Engineer: The target is an Hpt domain-containing protein from Eggerthellaceae, with this sequence: MTTLEQAYHELGCDYEGVTNRLMGDALIARFVGKFFEDESFAKLGEALAAQDVKAAFMAAHTLKGVCQNLGLDNLYAPSSELTEVLRAGSLEGADELYAKVAAEYRKTKEVLTPCLQ

The starting design is an 86-residue minibinder: QPLPDPTYAYDLVDKYSELNGKFYTILRLSYWLADDIVHKGKKIDKDLVEKMYNLLKREKGKVKLPEEVERVADIVLSALKKYLNA

The predicted pose of the binder on its target:
């Protein structure tokens, strides 16, 4: 059984920081679970496939903010980088940054899902 | 006062970008619950709503806030309280 603390450390995330903000595993787990049910990641992929830079920016910005709130630093970093490319109105390098975001999203979900029981 | 839509709420939080503080984390997460309840009609576990209501109320009282942030926080608190009383 993987604890929330062990999962955060495996992901290279700041468990101590998020615990200080949310005051315990119970709230963290509840909002991590809500995050994985959220549509922002799916909307990001859809917007990029449609080359809709404004929609992609809004989705990436949402994803970045949630990651920041939950201390998901592994996912926050590429999401923030992608957000800035899209803020500039550009798709240059967006596919490579999206691939990083998608890989970290999948890894984060895989590592954290067993902790959400 | 109606609950602001997510675009307004995100723009407000982004205006104070670089904030990784406890209050702004709690406000954003509490808004997220309120948005689900009010704009999407979702049923949220009342234990979670009550906990976030109490945390937001407590943390709001600890800091001096820009007026617009304080107004949004009060609207969120009202929406969560209404849901708890339903």
């Amino acid at each position: 059984m993987t604890t929330l603390e062990q999962a955060y450390h495996e992901l290279g995330c700041d468990y101590e920081g998020v615990t200080n903000r949310l005051m315990g595993d119970a709230l963290i787990a509840r909002f991590v679970g809500k995050f994985f049910e959220d549509e922002s990641f799916a909307k990001l992929g859809e917007a990029l496939a449609a080359q809709d830079v404004k929609a992609a920016f809004m989705a990436a910005h949402t994803l970045k903010g949630v990651c920041q709130n939950l201390g998901l630093d592994n996912l926050y970093a590429p999401s923030s980088e992608l957000t800035e490319v899209l803020r500039a109105g550009s798709l240059e390098g967006a596919d490579e940054l999206y691939a990083k975001v998608a890989a970290e999203y999948r890894k984060t979900k895989e590592v954290l899902t067993p902790c959400l029981q | 006062q109606p609950l602001p839509d997510p675009t307004y709420a995100y723009d407000l939080v982004d205006k104070y970008s670089e904030l990784n503080g406890k209050f702004y984390t709690i406000l954003r997460l509490s808004y997220w619950l309120a948005d689900d309840i009010v704009h999407k009609g979702k049923k949220i576990d009342k234990d979670l709503v009550e906990k976030m209501y109490n945390l937001l109320k407590r943390e709001k009282g600890k800091v001096k806030l820009p007026e617009e942030v304080e107004r949004v926080a009060d609207i969120v608190l009202s929406a969560l309280k209404k849901y708890l009383n339903a």

How does it sit?

Analyst: Its helix 2 lies across the target, with Leu29, Trp32 and Leu33 gathered around the target's Phe31. Helix 3 covers target Met23, Leu27 and Arg30, while helix 1 reaches target His61 and Thr62. All structures and binding changes here come from a model's assessment of each variant's interface, so they are computed, not measured.

Engineer: What does the binder substitution S17R do? Ser17, in helix 1, has no steady target contact.

Analyst: It comes out ahead in the prediction and is carried forward. Arg17 rests against target Gln68, probably because the longer side chain spans a gap that serine cannot.

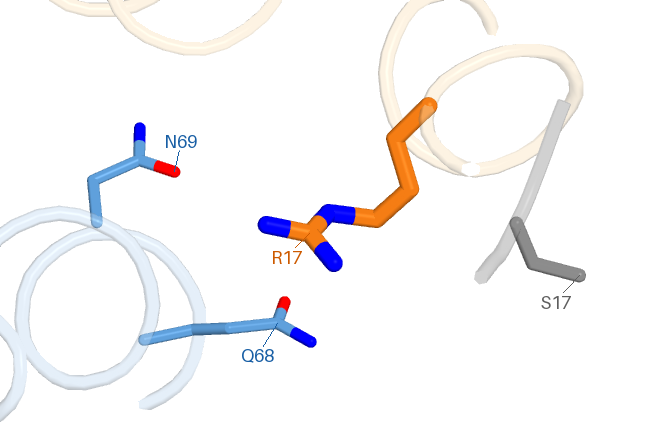
S17R is shown near target Gln68 and Asn69, with the old side chain in gray laid onto the new pose, the new one in orange and target residues in blue. Each close-up shows one of several predicted models, with close polar atoms joined by dashes; a bond that most other predictions lack is treated as absent in the text.

Engineer: And W32Y? In helix 2, Trp32 touches target Phe31, Lys34, Phe35 and Val66 and hydrogen-bonds to Asp38.

Analyst: That is a predicted loss, so Trp32 stays. Tyrosine keeps the hydrogen bond but no longer reaches target Phe35. Its smaller ring seems to fill this largely hydrophobic site less well.

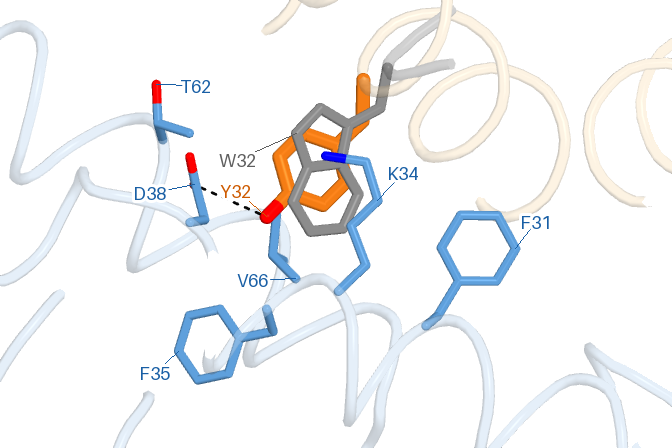
W32Y is shown among target Phe31, Lys34, Phe35, Asp38 and Val66.

Engineer: Gly21, also in helix 2, only grazes the target's Arg21. What about G21K?

Analyst: The calculation favors it, and it joins Arg17 in the best design so far. Binder Lys21 lies against target Arg21, and binder Thr25 gains a hydrogen bond to target Asn69. Contact along lysine's hydrocarbon stem may outweigh the repulsion between positive charges.

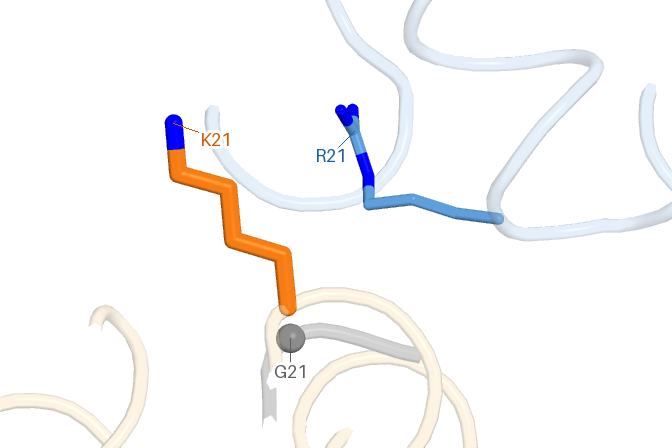
G21K is shown beside target Arg21.

Engineer: This step pairs T25E with D47W. Thr25 in helix 2 hydrogen-bonds to target Arg21 and Asn69 and touches Leu22. Asp47 in helix 3 forms a salt bridge with target Arg30.

Analyst: The pair falls far behind in the prediction and is dropped. Glu25 makes a salt bridge with target Arg21 but loses the Leu22 contact and the bond to Asn69. Trp47 trades its salt bridge for contact with target Ala26, Leu27 and Arg30. Either change could be responsible.

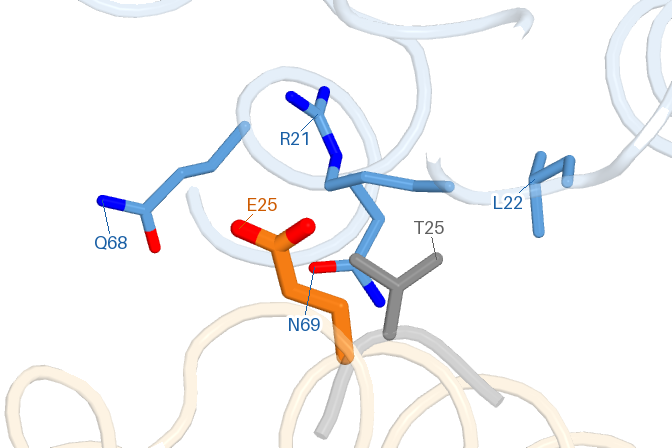
T25E is shown with target Arg21, Leu22, Gln68 and Asn69.

Engineer: How does L12F fare? Leu12 in helix 1 makes no consistent contact with the target.

Analyst: It is disfavored by the calculation, and leucine stays. Phe12 makes no consistent contact either. Elsewhere, binder Asp11 and Leu29 settle against target His61 and Asn69, respectively, so the contacts don't explain the result.

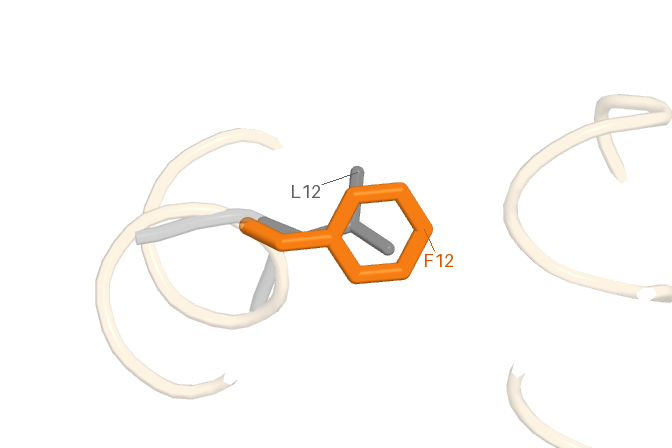
L12F is shown with no target residue close enough to draw.

Engineer: What about W32I, replacing the binder tryptophan that sits among target Phe31, Lys34, Phe35, Asp38 and Val66?

Analyst: The predicted loss is large, so it is set aside. Ile32 only brushes target Lys34 and Val66, and the hydrogen bond to Asp38 disappears. Taken with tyrosine, this suggests the site prefers a broad aromatic ring that can also donate a hydrogen bond.

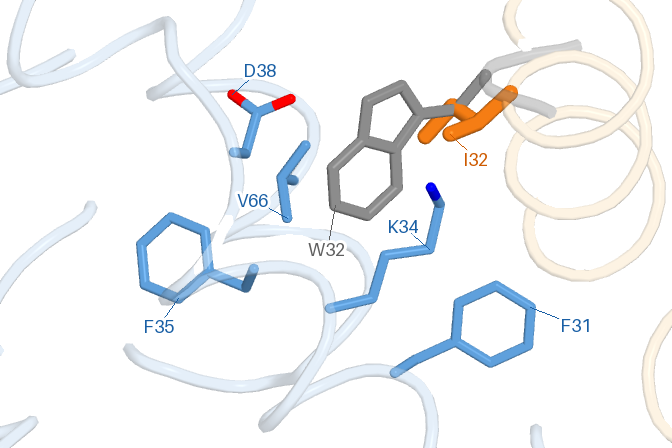
W32I is shown among target Phe31, Lys34, Phe35, Asp38 and Val66.

Engineer: And R17L? In the best design so far, Arg17 touches target Gln68, hydrogen-bonds to Asn69 and lies near the like-charged Arg21.

Analyst: Leucine comes out behind in the prediction, so arginine remains. Leu17 still meets target Gln68 and removes the charge repulsion, but its side chain cannot hydrogen-bond. Reach and a polar tip probably both suit this polar patch.

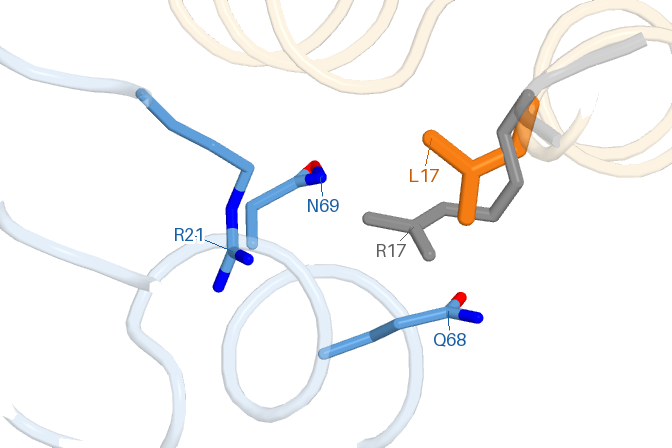
R17L is shown with target Arg21, Gln68 and Asn69.

Engineer: Take L33K with L55V. Leu33 in helix 2 lies against target Phe31 and Lys34, and Leu55 in helix 3 against target Met23.

Analyst: The calculation strongly disfavors them, and neither is kept. Both new side chains make only glancing contact, and binder Asp36 loses its salt bridge with target Lys34. Lysine puts a charge on a hydrophobic surface beside another lysine, while valine has less reach. Both could contribute.

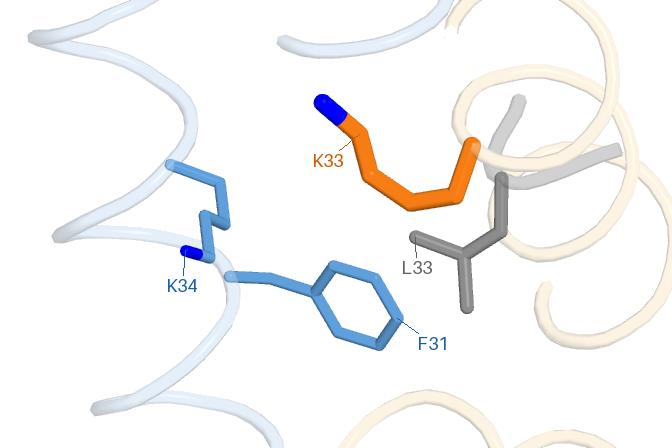
L33K is shown beside target Phe31 and Lys34.

Engineer: Ile26 in helix 2 just skims target Arg21. What happens with I26D?

Analyst: It brings a large predicted loss, so isoleucine stays. Asp26 has no steady target partner, binder Lys22 comes away from target Arg21 and Met23, and binder Arg17 loses its bond to target Asn69. Isoleucine may support the packing that positions its neighbors.

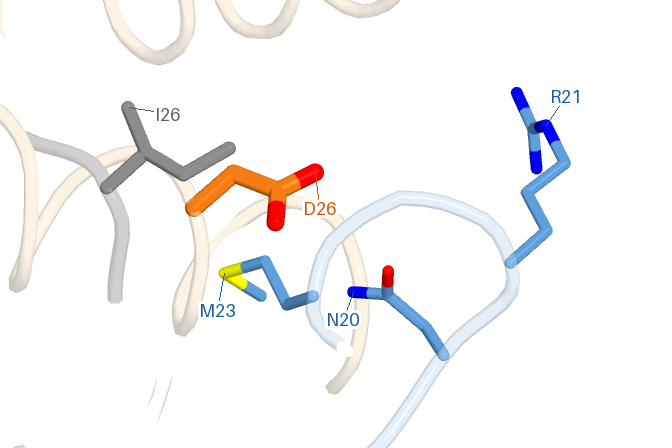
I26D is shown near target Asn20, Arg21 and Met23.

Engineer: What about P6L and D11W together in helix 1? Pro6 touches target Met58, while Asp11 hydrogen-bonds to target His61 and pairs with Arg87.

Analyst: That step lands far behind in the prediction and is dropped. Leu6 scarcely reaches target Thr62, Trp11 holds no steady contact, and binder Asp14 loses its salt bridge with target Lys64. The missing charge pairs are a plausible cause, though the two substitutions can't be separated.

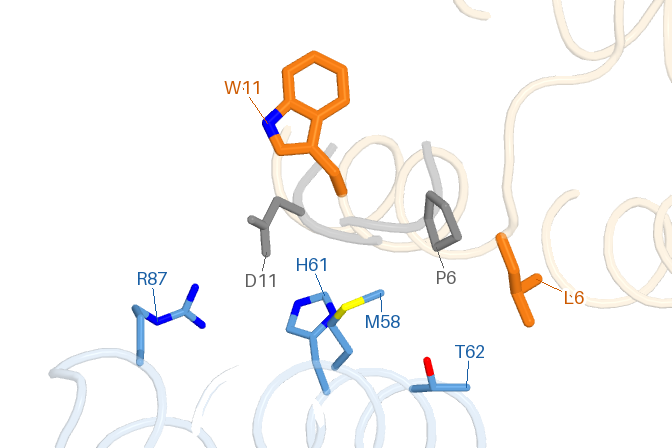
D11W and P6L are shown with target Met58, His61, Thr62 and Arg87.

Engineer: Suppose K22W accompanies I26D. In helix 2, Lys22 rests on target Arg21 and Met23, and Ile26 lightly touches that same arginine.

Analyst: The combination is heavily disfavored by the calculation and isn't kept. Trp22 instead meets target Glu16, Thr19 and Asn20, and binder Asp26 hydrogen-bonds to that Asn20. Binder Tyr10 leaves target Thr62. I26D alone might account for the loss, and tryptophan doesn't rescue it.

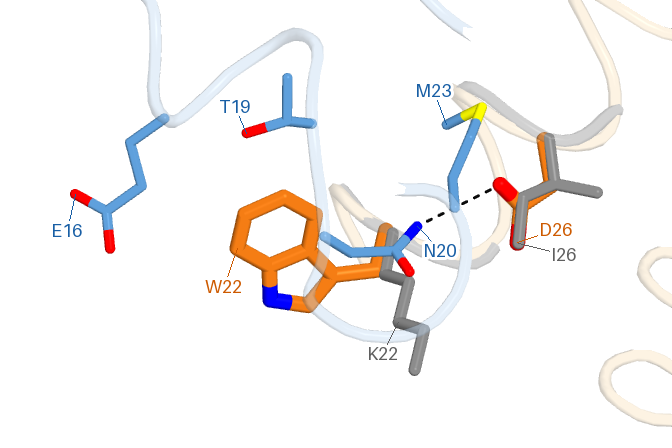
K22W and I26D are shown near target Glu16, Thr19, Asn20 and Met23, with the old binder laid onto the new pose.

Engineer: And R17N with W32Q? Binder Arg17 contacts target Gln68 and Asn69, and binder Trp32 occupies the site around target Phe31 and Phe35.

Analyst: This is a large predicted loss, and both old residues stay. The model can't place the binder reliably, so there are no new contacts to interpret. Other replacements at each position also fell behind, so both may matter here.

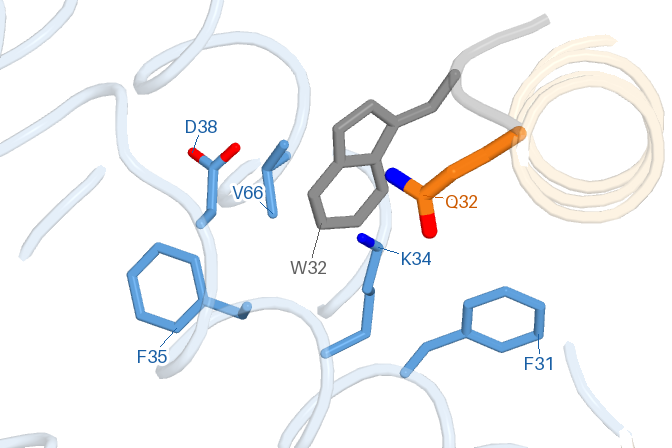
W32Q is shown with target Phe31, Lys34, Phe35, Asp38 and Val66.

Engineer: Lys42, in a binder loop, forms a salt bridge with target Glu39. What does K42Y do?

Analyst: The prediction is about level, so the best design so far stands. Tyr42 hydrogen-bonds to the same glutamate. One polar contact may replace the other, or this position may matter little.

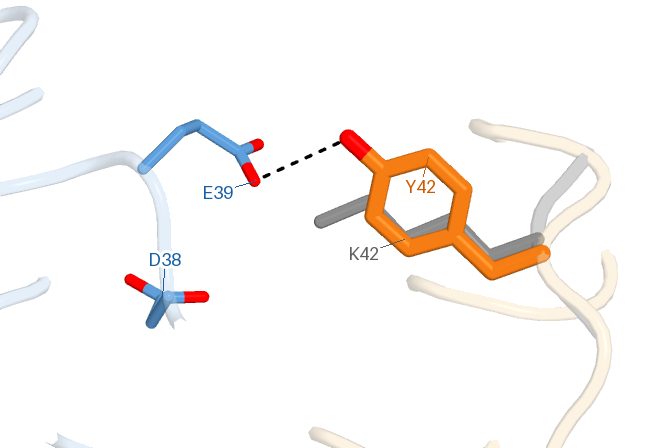
K42Y is shown beside target Asp38 and Glu39.

Engineer: How about R28F with L29F in helix 2? Arg28 touches target Gly65 and Asn69 and hydrogen-bonds to the backbone of Thr62. Leu29 touches target Leu22, Phe31 and Leu70.

Analyst: Together they give a predicted gain, and both are carried forward. Phe28 gives up the backbone bond but adds target Val66, while Phe29 keeps leucine's partners and adds target Asn69. Binder Asp14 gains a hydrogen bond to target Gln68, though binder Arg17 loses its bond to target Asn69. The rings probably cover this mostly nonpolar surface more fully, but neither can take the credit alone.

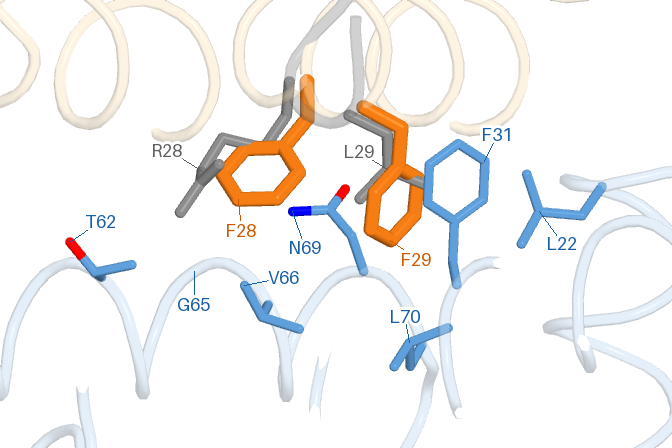
L29F and R28F are shown against target Leu22, Phe31, Gly65, Val66, Asn69 and Leu70.

Engineer: On that design, what do K22D and L48Y do? Binder Lys22 contacts target Arg21 and Met23, and Leu48 in helix 3 contacts target Arg30 and Phe31.

Analyst: They come out far behind in the prediction and are discarded. Asp22 keeps target Arg21 but loses Met23, Tyr48 adds target Leu27, and binder Thr25 loses its hydrogen bond to target Arg21. Aspartate may be too short, or tyrosine too bulky.

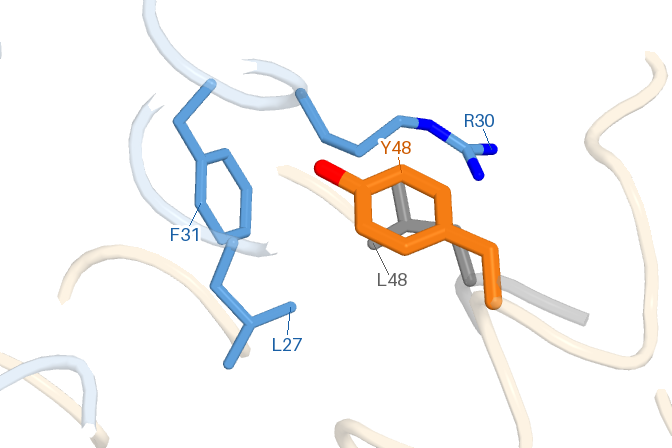
L48Y is shown with target Leu27, Arg30 and Phe31.

Engineer: And Y10F with K40G? Tyr10 in helix 1 lies against target His61 and Thr62, and Lys40 in helix 2 pairs with target Glu39.

Analyst: The calculation sees little difference, so neither is adopted. Phe10 keeps both contacts, while target Glu39 loses its salt bridges to binder positions 40 and 42. The hydroxyl and those bridges seem dispensable, unless opposing effects cancel.

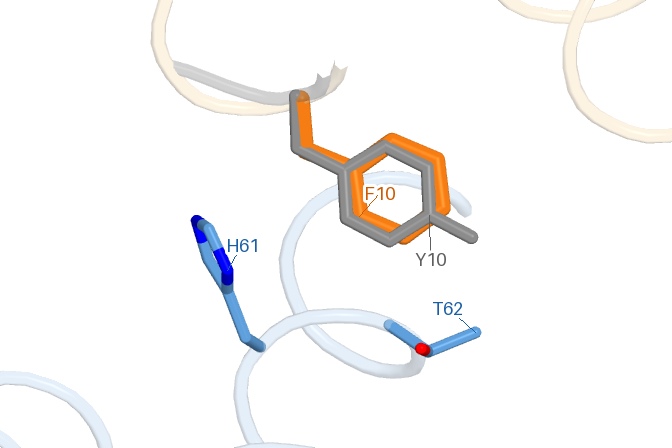
Y10F is shown beside target His61 and Thr62.

Engineer: Which design is best overall?

Analyst: The one carrying S17R, G21K, R28F and L29F, which is far ahead of the start in the prediction and has a confidently modelled interface. Its sequence is: QPLPDPTYAYDLVDKYRELNKKFYTILFFSYWLADDIVHKGKKIDKDLVEKMYNLLKREKGKVKLPEEVERVADIVLSALKKYLNA

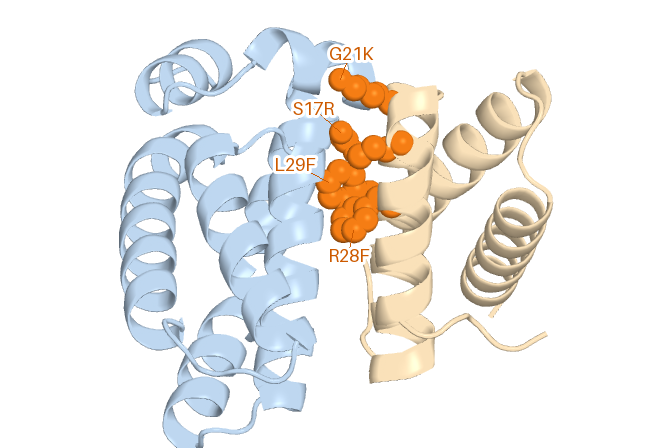
The whole final complex is shown with the target in pale blue, the binder in pale orange and the side chains that differ from the start as orange spheres.

Engineer: So what does this target want from a binder?

Analyst: The predictions favor an aromatic, hydrophobic face on helix 2. That means tryptophan at 32, reaching target Phe35, and phenylalanines at 28 and 29, as a pair, over target Leu22, Phe31, Gly65 and Val66. Alongside, they favor long side chains with polar tips: arginine at 17 against target Gln68 and lysine at 21 against target Arg21.

They also favor keeping binder Leu12 and Ile26, despite little direct contact. The case for binder Pro6, Asp11, Lys22, Thr25, Leu33, Asp47, Leu48 and Leu55 is less certain, since it rests on paired substitutions, and the lysines facing target Glu39 look replaceable. The predictions argue against shrinking position 32 or putting aspartate at 26, and more tentatively against charging position 33 or trading the salt bridges to target Arg30 and Arg87 for bulky rings.